The surface this nanobody covers on its target, a DUF5615 family PIN-like protein from Chloroflexota, is formed mainly by two helices and the loops that follow them. It mixes hydrophobic side chains with polar groups and exposed backbone.

Target sequence: MSAPRFLFDVHLHKEAARQLRLKGIDVLHVGDIDLQDAPDSQIMAYAIQDGRAMVTCDEGYARFHYTFAEQDITHYGIVYFRMEDQCQSISIIVREIETIAKAAADAADLQDQLWRVSL

Starting nanobody: QVQLVESGGGLVQAGDSLRLSCAASGRTFIFVSMGWFRQALGKEREFVAVIGPIPSVTYYTDSVKGRFTISRDNAKNTVYLQMNSLKPEDTAVYYCARIKRWRGDRPISESEVAYWGQGTQVTVSS

In silico complex, binder last:
């Protein structure tokens, strides 16, 4: 029923979030909610509370996935861009997030998943 | 393993206040919703209050709105229930609960509880 929703980490460019919103995808950037200086755990807690997939280039967020699985903690997805060059590219971010949003017909398809983006 | 330990229950008079505490183990407390349920003698366990990972996101059953306040201290891994203007009808065993899934603006059913505390008795005499 509900489409996936996303929260972008500080290292992803705000312009990528803007372009995705123009495509009808619900994306927040941590700067939109004044969390750009918050600890990673607080940002991740916000993503969980608001039912958003966390989009990041920081392996620390990817490691939350394994901790959550171990502790039976529900999360709404983590999308991890492994390569720093991908993280800095607006066009790659827009393309890959749009692909994920279209492939996940329901936000539940991202629930408790770690999506590692390569190439 | 998650452990939940309640404290602060007791015998009080109608109109009094009590503060319940629930200490949770582990380093993942900040990521989970926490709640309080209660069970009066001979009755089904009922939802009282829930608080999200973001402490400003809360929900209360109607009978306690304005009298009870749920809060959390993430540094201490502790959730609280401040109970003011207590009534004999509030007499129950109060249970702390770790919630598996909750995103706000609704009550919680028992099927959504991942872990229960042992409970603490609150008795309100008239």

All structures and outcomes here are computed, and no affinity has been measured. Numbering runs sequentially along each chain, without an antibody scheme. Each design mutates the binder and is compared with the working design, the best so far.

## Design 1

Binder Phe31, in CDR1, lies against target Ser41, Met44, Ala45, Ile48, Phe64 and Phe68, while the backbone of CDR3 Lys100 hydrogen-bonds to target Thr74. Are Phe31→His and Lys100→Tyr predicted to strengthen or weaken binding?

Prediction: Much weaker binding, with no reliable placement on the target. Polar histidine may suit this hydrophobic patch poorly, but either mutation could be responsible.

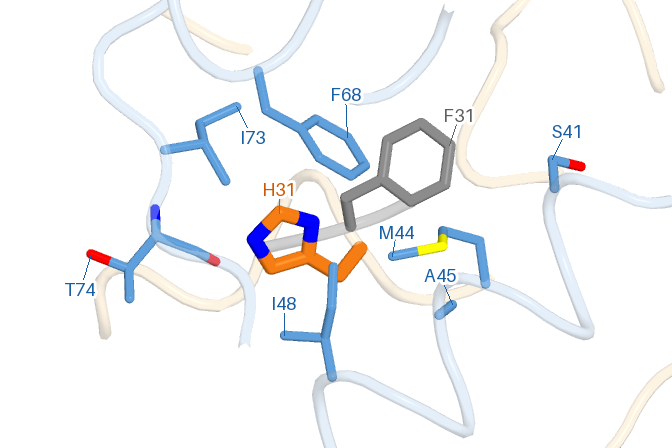
Phe31→His near target Met44, Ile48 and Phe68, with the old side chain gray, the new one orange and target residues blue. Throughout, dashed lines are the polar contacts of just the one model drawn; a bond that most other predictions lack is treated as absent in the text.

## Design 2

In CDR3, Trp102 grazes target Gln49, and Tyr115 grazes target Gln71 and Asp72. Are Trp102→Ile and Tyr115→Phe positive, negative or null for predicted affinity?

Prediction: Strongly negative, and the binding arrangement becomes uncertain. Such light contacts do not explain this; one or both residues may support the loop's shape.

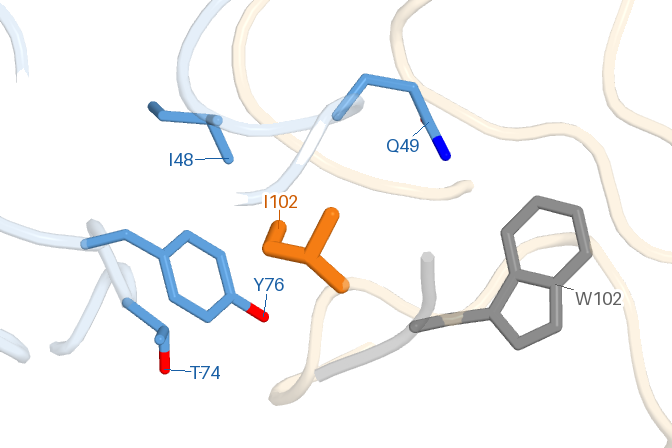
Trp102→Ile near target Ile48, Gln49, Thr74 and Tyr76.

## Design 3

CDR3 Arg101 rests on target Thr74. Arg103 touches target Gly51 and Tyr76, bonds through its backbone to Gln49, and sits near the like-charged Arg5. After Arg101→Asp and Arg103→Tyr, does the modelled binder attach better?

Prediction: No, far less well, with no trustworthy complex. Any relief of charge repulsion seems outweighed, though the mutations cannot be judged separately.

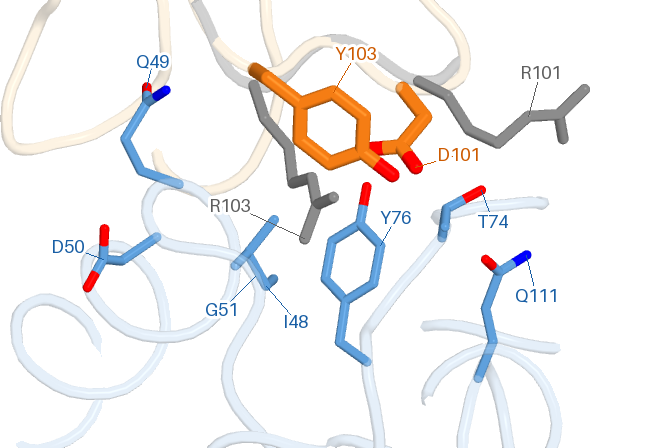
Arg101→Asp and Arg103→Tyr, overlaid on the earlier pose near target Gln49, Thr74 and Tyr76.

## Design 4

CDR2 Ile54 touches target Tyr46 and Gln49, and Arg101 touches target Thr74. Suppose Ile54→Leu and Arg101→Gln are present. Is a poorer binder expected?

Prediction: No, a better one. The old contacts remain, Leu54 adds a backbone hydrogen bond to target Gln49, and Gln101 hydrogen-bonds to target Tyr76 and Gln111. Either gain could help, and both mutations enter the working design.

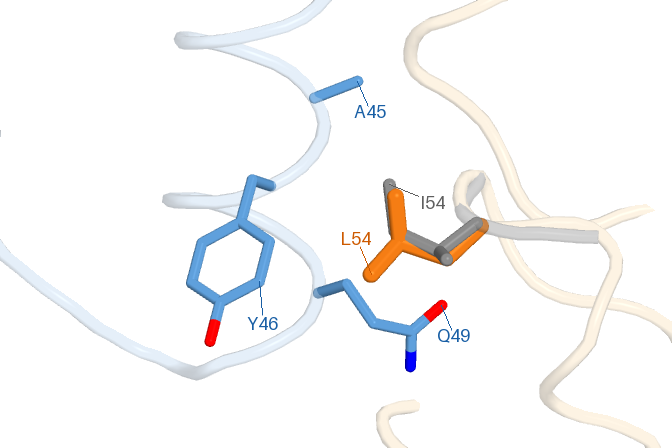
Ile54→Leu beside target Ala45, Tyr46 and Gln49.

## Design 5

CDR2 Pro53 sits against target Ala45 and Gln49. Is Pro53→Val predicted to strengthen or weaken binding?

Prediction: Neither; it stays about the same. Valine still touches Ala45 and forms a backbone hydrogen bond to Gln49. Binder Phe31 gains target Ile73 while binder Ile30 loses target Ser41, so the changes may cancel. Proline stays.

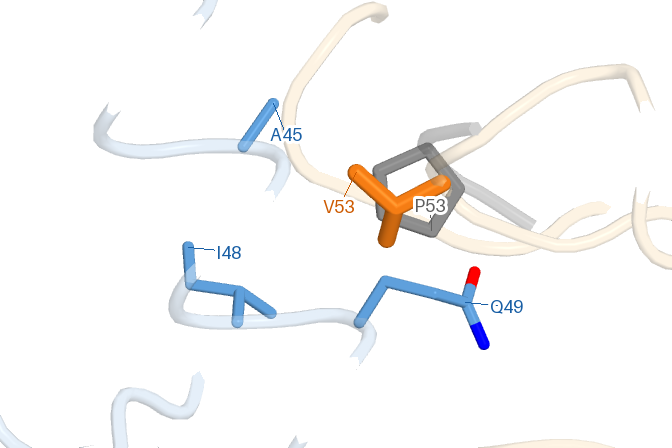
Pro53→Val beside target Ala45, Ile48 and Gln49.

## Design 6

CDR1 Ile30 leans on target Ser41. How does Ile30→Tyr rate for predicted affinity?

Prediction: Negative, most likely. Tyrosine touches the same serine and gains nothing, so its bulk may be a burden at this polar spot.

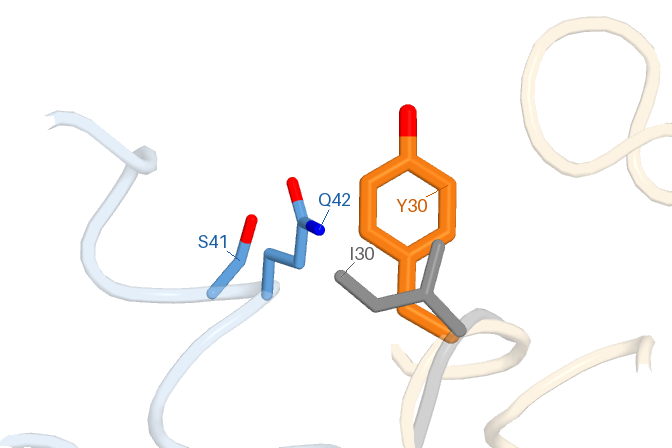
Ile30→Tyr near target Ser41 and Gln42.

## Design 7

Ile30 is still in place against target Ser41. After Ile30→Glu, is the binder expected to attach better?

Prediction: Yes, it attaches better. Glutamate hydrogen-bonds to the serine, plausibly a better match for a hydroxyl. Binder Arg27 also gains a salt bridge to target Glu70, Leu54 reaches target Ala45, and Arg98 bonds to the backbone of target Asp72. Glu30 is carried forward.

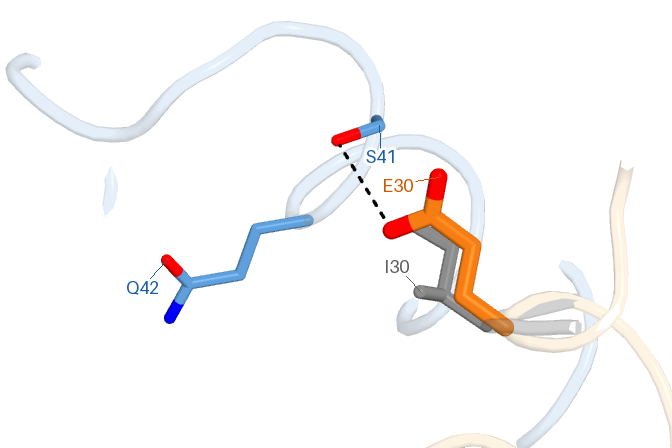
Ile30→Glu near target Ser41 and Gln42.

## Design 8

Phe31 covers the target patch around Ile48, and CDR2 Val57 touches target Gln49. Would Phe31→Asn with Val57→Leu make a poorer binder in the model?

Prediction: Yes, a far poorer one, with no dependable pose. Small, polar asparagine probably cannot replace the ring, although leucine may contribute.

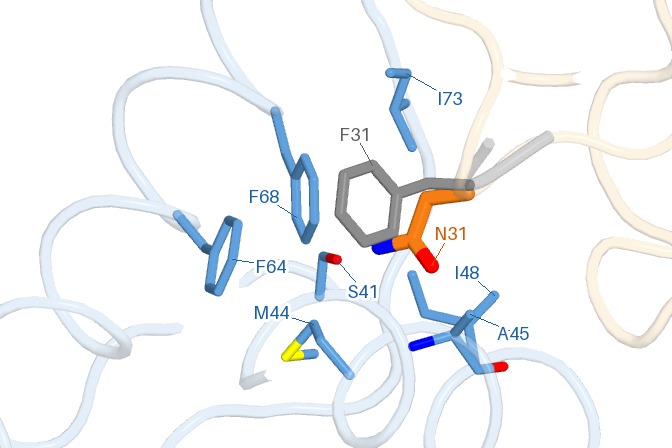
Phe31→Asn, overlaid on the earlier pose near target Met44, Ile48, Phe64 and Phe68.

## Design 9

Phe31 contacts both target helices, including Met44 and Phe68. Is Phe31→Lys alone predicted to strengthen or weaken binding?

Prediction: Greatly weaken it, leaving no convincing complex. This isolates position 31, where burying a charge among hydrophobic side chains is probably costly.

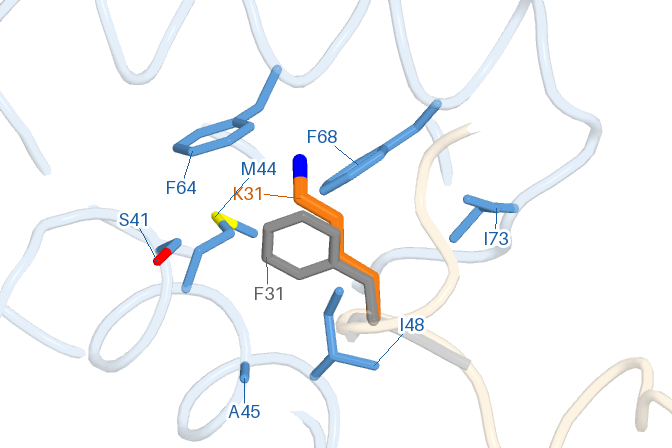
Phe31→Lys, overlaid on the earlier pose near target Met44, Ile48, Phe64 and Phe68.

## Design 10

CDR1 Thr28 rests on target Ile73. Is Thr28→Gly positive, negative or null for predicted affinity?

Prediction: Strongly positive. Glycine only brushes Ile73, but binder Arg27 now lies against target Gln71 and bonds to it through its backbone, and Lys100 regains its backbone bond to target Thr74. A smaller, more flexible residue may let the loop settle closer. Gly28 joins the working design.

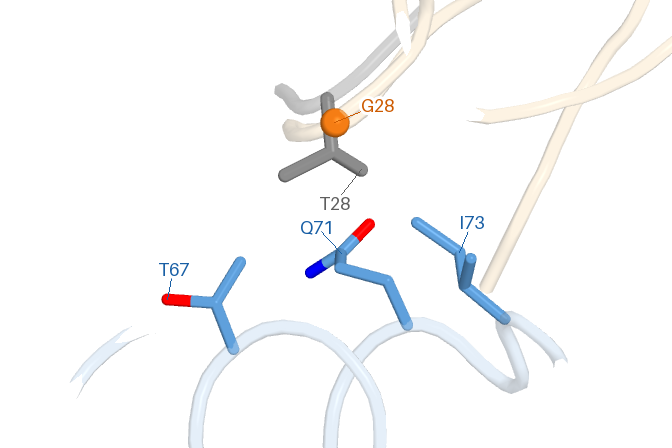
Thr28→Gly near target Thr67, Gln71 and Ile73.

## Design 11

CDR1 Arg27 engages target Thr67, Glu70 and Gln71, while Leu54 engages target Ala45, Tyr46 and Gln49. After Arg27→Ser and Leu54→Phe, does the modelled binder attach better?

Prediction: No, less well. Serine keeps only the backbone bond to Gln71. Phenylalanine reaches target Leu35 and Gln42 but leaves Gln49, as does binder Val57, and Arg103 loses its bond there. The ring may displace CDR2, though neither mutation is isolated.

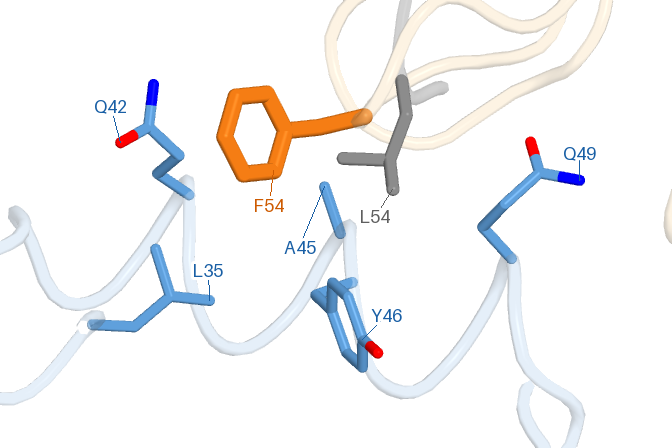
Leu54→Phe among target Leu35, Gln42, Ala45, Tyr46 and Gln49.

## Design 12

Val57 lies against target Gln49. Suppose Val57→Ser is present. Is a poorer binder expected?

Prediction: Yes, a poorer one. Serine scarcely reaches Gln49, and binder Arg103 trades its bond to that residue for one to the backbone of target Asp50. Valine's nonpolar bulk may hold the glutamine in place.

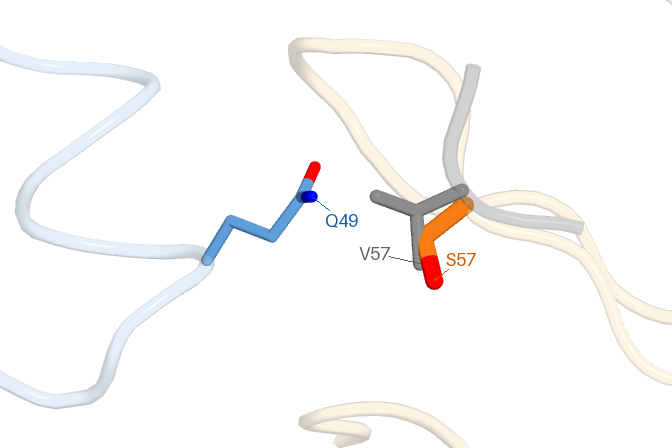
Val57→Ser beside target Gln49.

## Design 13

Phe31 nestles among target Met44, Ile48, Phe64 and Phe68. Is Phe31→Trp predicted to strengthen or weaken binding?

Prediction: Weaken it greatly. Tryptophan keeps these contacts and adds target Ile73, but binder Val32 loses Ile73, Pro53 loses target Ala45, and Arg27 loses its backbone bond to target Gln71. The larger ring probably props its neighbors away.

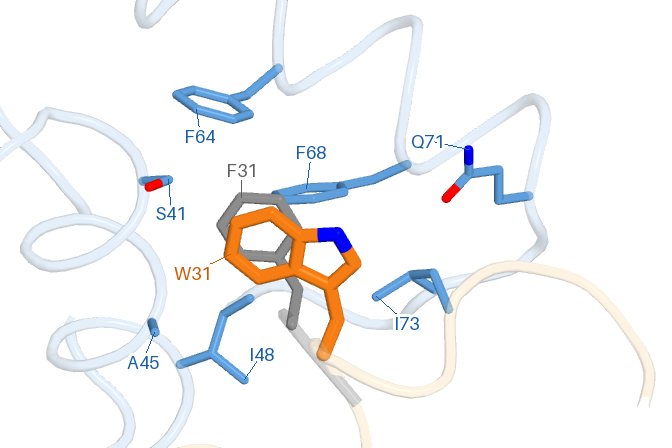
Phe31→Trp near target Ile48, Phe64, Phe68 and Ile73.

## Design 14

CDR3 Arg98 hydrogen-bonds to the backbone of target Gln71 and Asp72. How does Arg98→His rate for predicted affinity?

Prediction: Negative, most likely. Histidine makes no lasting contact, probably lacking arginine's reach and multiple hydrogen-bond donors. A new contact between binder Gln101 and target Tyr76 does not compensate.

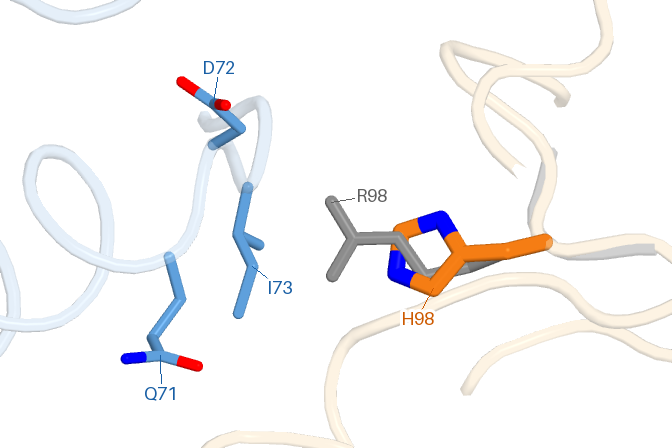
Arg98→His near target Gln71, Asp72 and Ile73.

## Design 15

CDR1 Val32 touches target Ile73, and Arg98 holds the backbone of target Gln71 and Asp72. After Val32→Tyr and Arg98→Tyr, is better attachment expected?

Prediction: No, much worse. Tyr32 still touches Ile73, but Tyr98 bonds only to Asp72. Binder Lys100 gains a salt bridge to Asp72 and loses its backbone bond to target Thr74. Either ring could be crowding this loop.

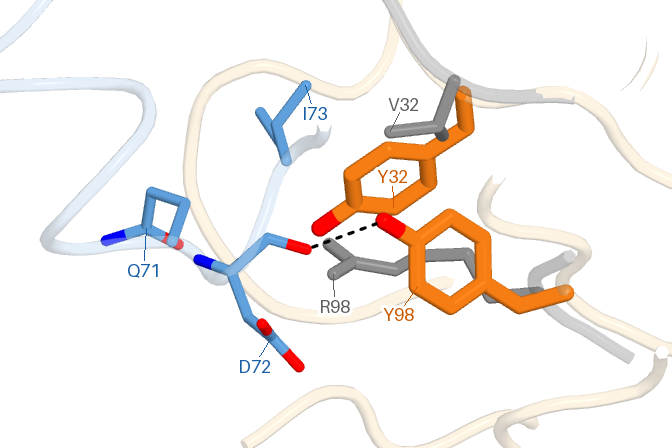
Val32→Tyr and Arg98→Tyr near target Gln71, Asp72 and Ile73.

## Design 16

Phe31 occupies the target's hydrophobic patch, and Pro53 touches target Ala45. Would Phe31→Arg with Pro53→Arg make a poorer binder in the model?

Prediction: Yes, far poorer, with no credible placement. Both put long, charged side chains against nonpolar surface. The earlier lysine result suggests that position 31 alone could account for it.

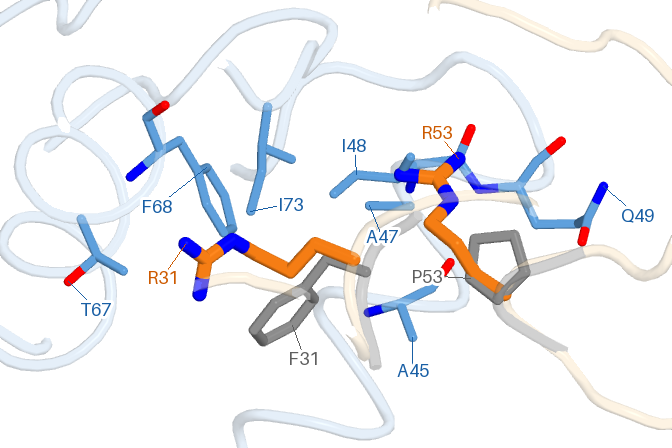
Phe31→Arg and Pro53→Arg, overlaid on the earlier pose near target Ala45, Ile48 and Phe68.

## Design 17

Arg27 hydrogen-bonds to target Thr67, forms a salt bridge with Glu70, and meets Gln71 through packing and a backbone bond. Is Arg27→Leu predicted to strengthen or weaken binding?

Prediction: Neither; it stays about the same. Leucine keeps only the Gln71 contacts, suggesting that the salt bridge and the bond to Thr67 add little. Arginine stays.

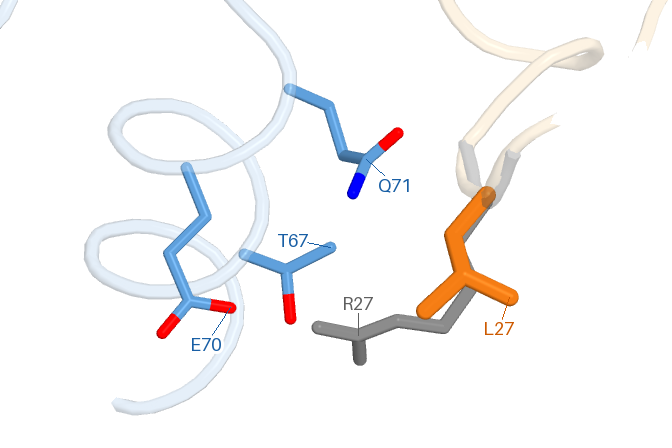
Arg27→Leu near target Thr67, Glu70 and Gln71.

## What the predictions favor

The best overall is Design 10, carrying Thr28→Gly, Ile30→Glu, Ile54→Leu and Arg101→Gln. It is predicted to bind far better than the starting nanobody, with a confidently modelled interface.

Final sequence: QVQLVESGGGLVQAGDSLRLSCAASGRGFEFVSMGWFRQALGKEREFVAVIGPLPSVTYYTDSVKGRFTISRDNAKNTVYLQMNSLKPEDTAVYYCARIKQWRGDRPISESEVAYWGQGTQVTVSS

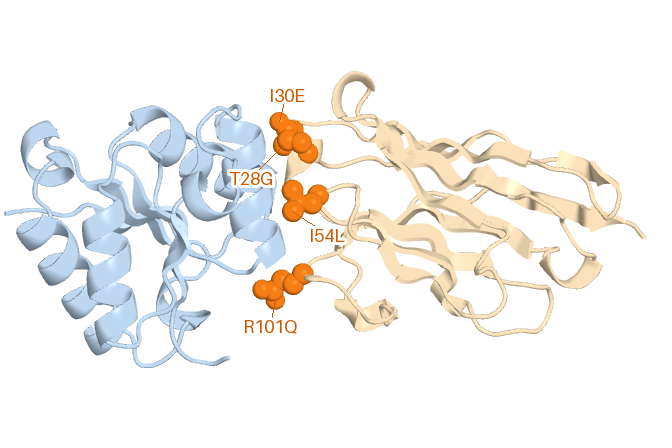
The final complex, with the target pale blue, the binder pale orange and side chains that differ from the start as orange spheres.

The predictions favor phenylalanine at binder position 31, filling the patch lined by target Met44, Ala45, Ile48, Phe64 and Phe68. Nearby, they favor glycine at 28 and glutamate at 30, although glutamate's bond to target Ser41 is not evident in the final model.

Along target Ala45, Tyr46 and Gln49, modest nonpolar side chains fit: proline or valine at binder position 53, leucine at 54 and valine at 57. The target stretch from Gln71 to Tyr76 calls mostly for hydrogen bonds, supplied by binder Arg98, Gln101 and the backbones of residues 27 and 100. Leu54 and Gln101 are supported only as a pair, and position 27 accepts either arginine or leucine.

The predictions argue against charge or extra bulk at 31, tyrosine at 30, serine at 57 and histidine at 98. They also counsel care with CDR3 residues that seem peripheral, and with larger side chains that gain a contact while their neighbors lose theirs.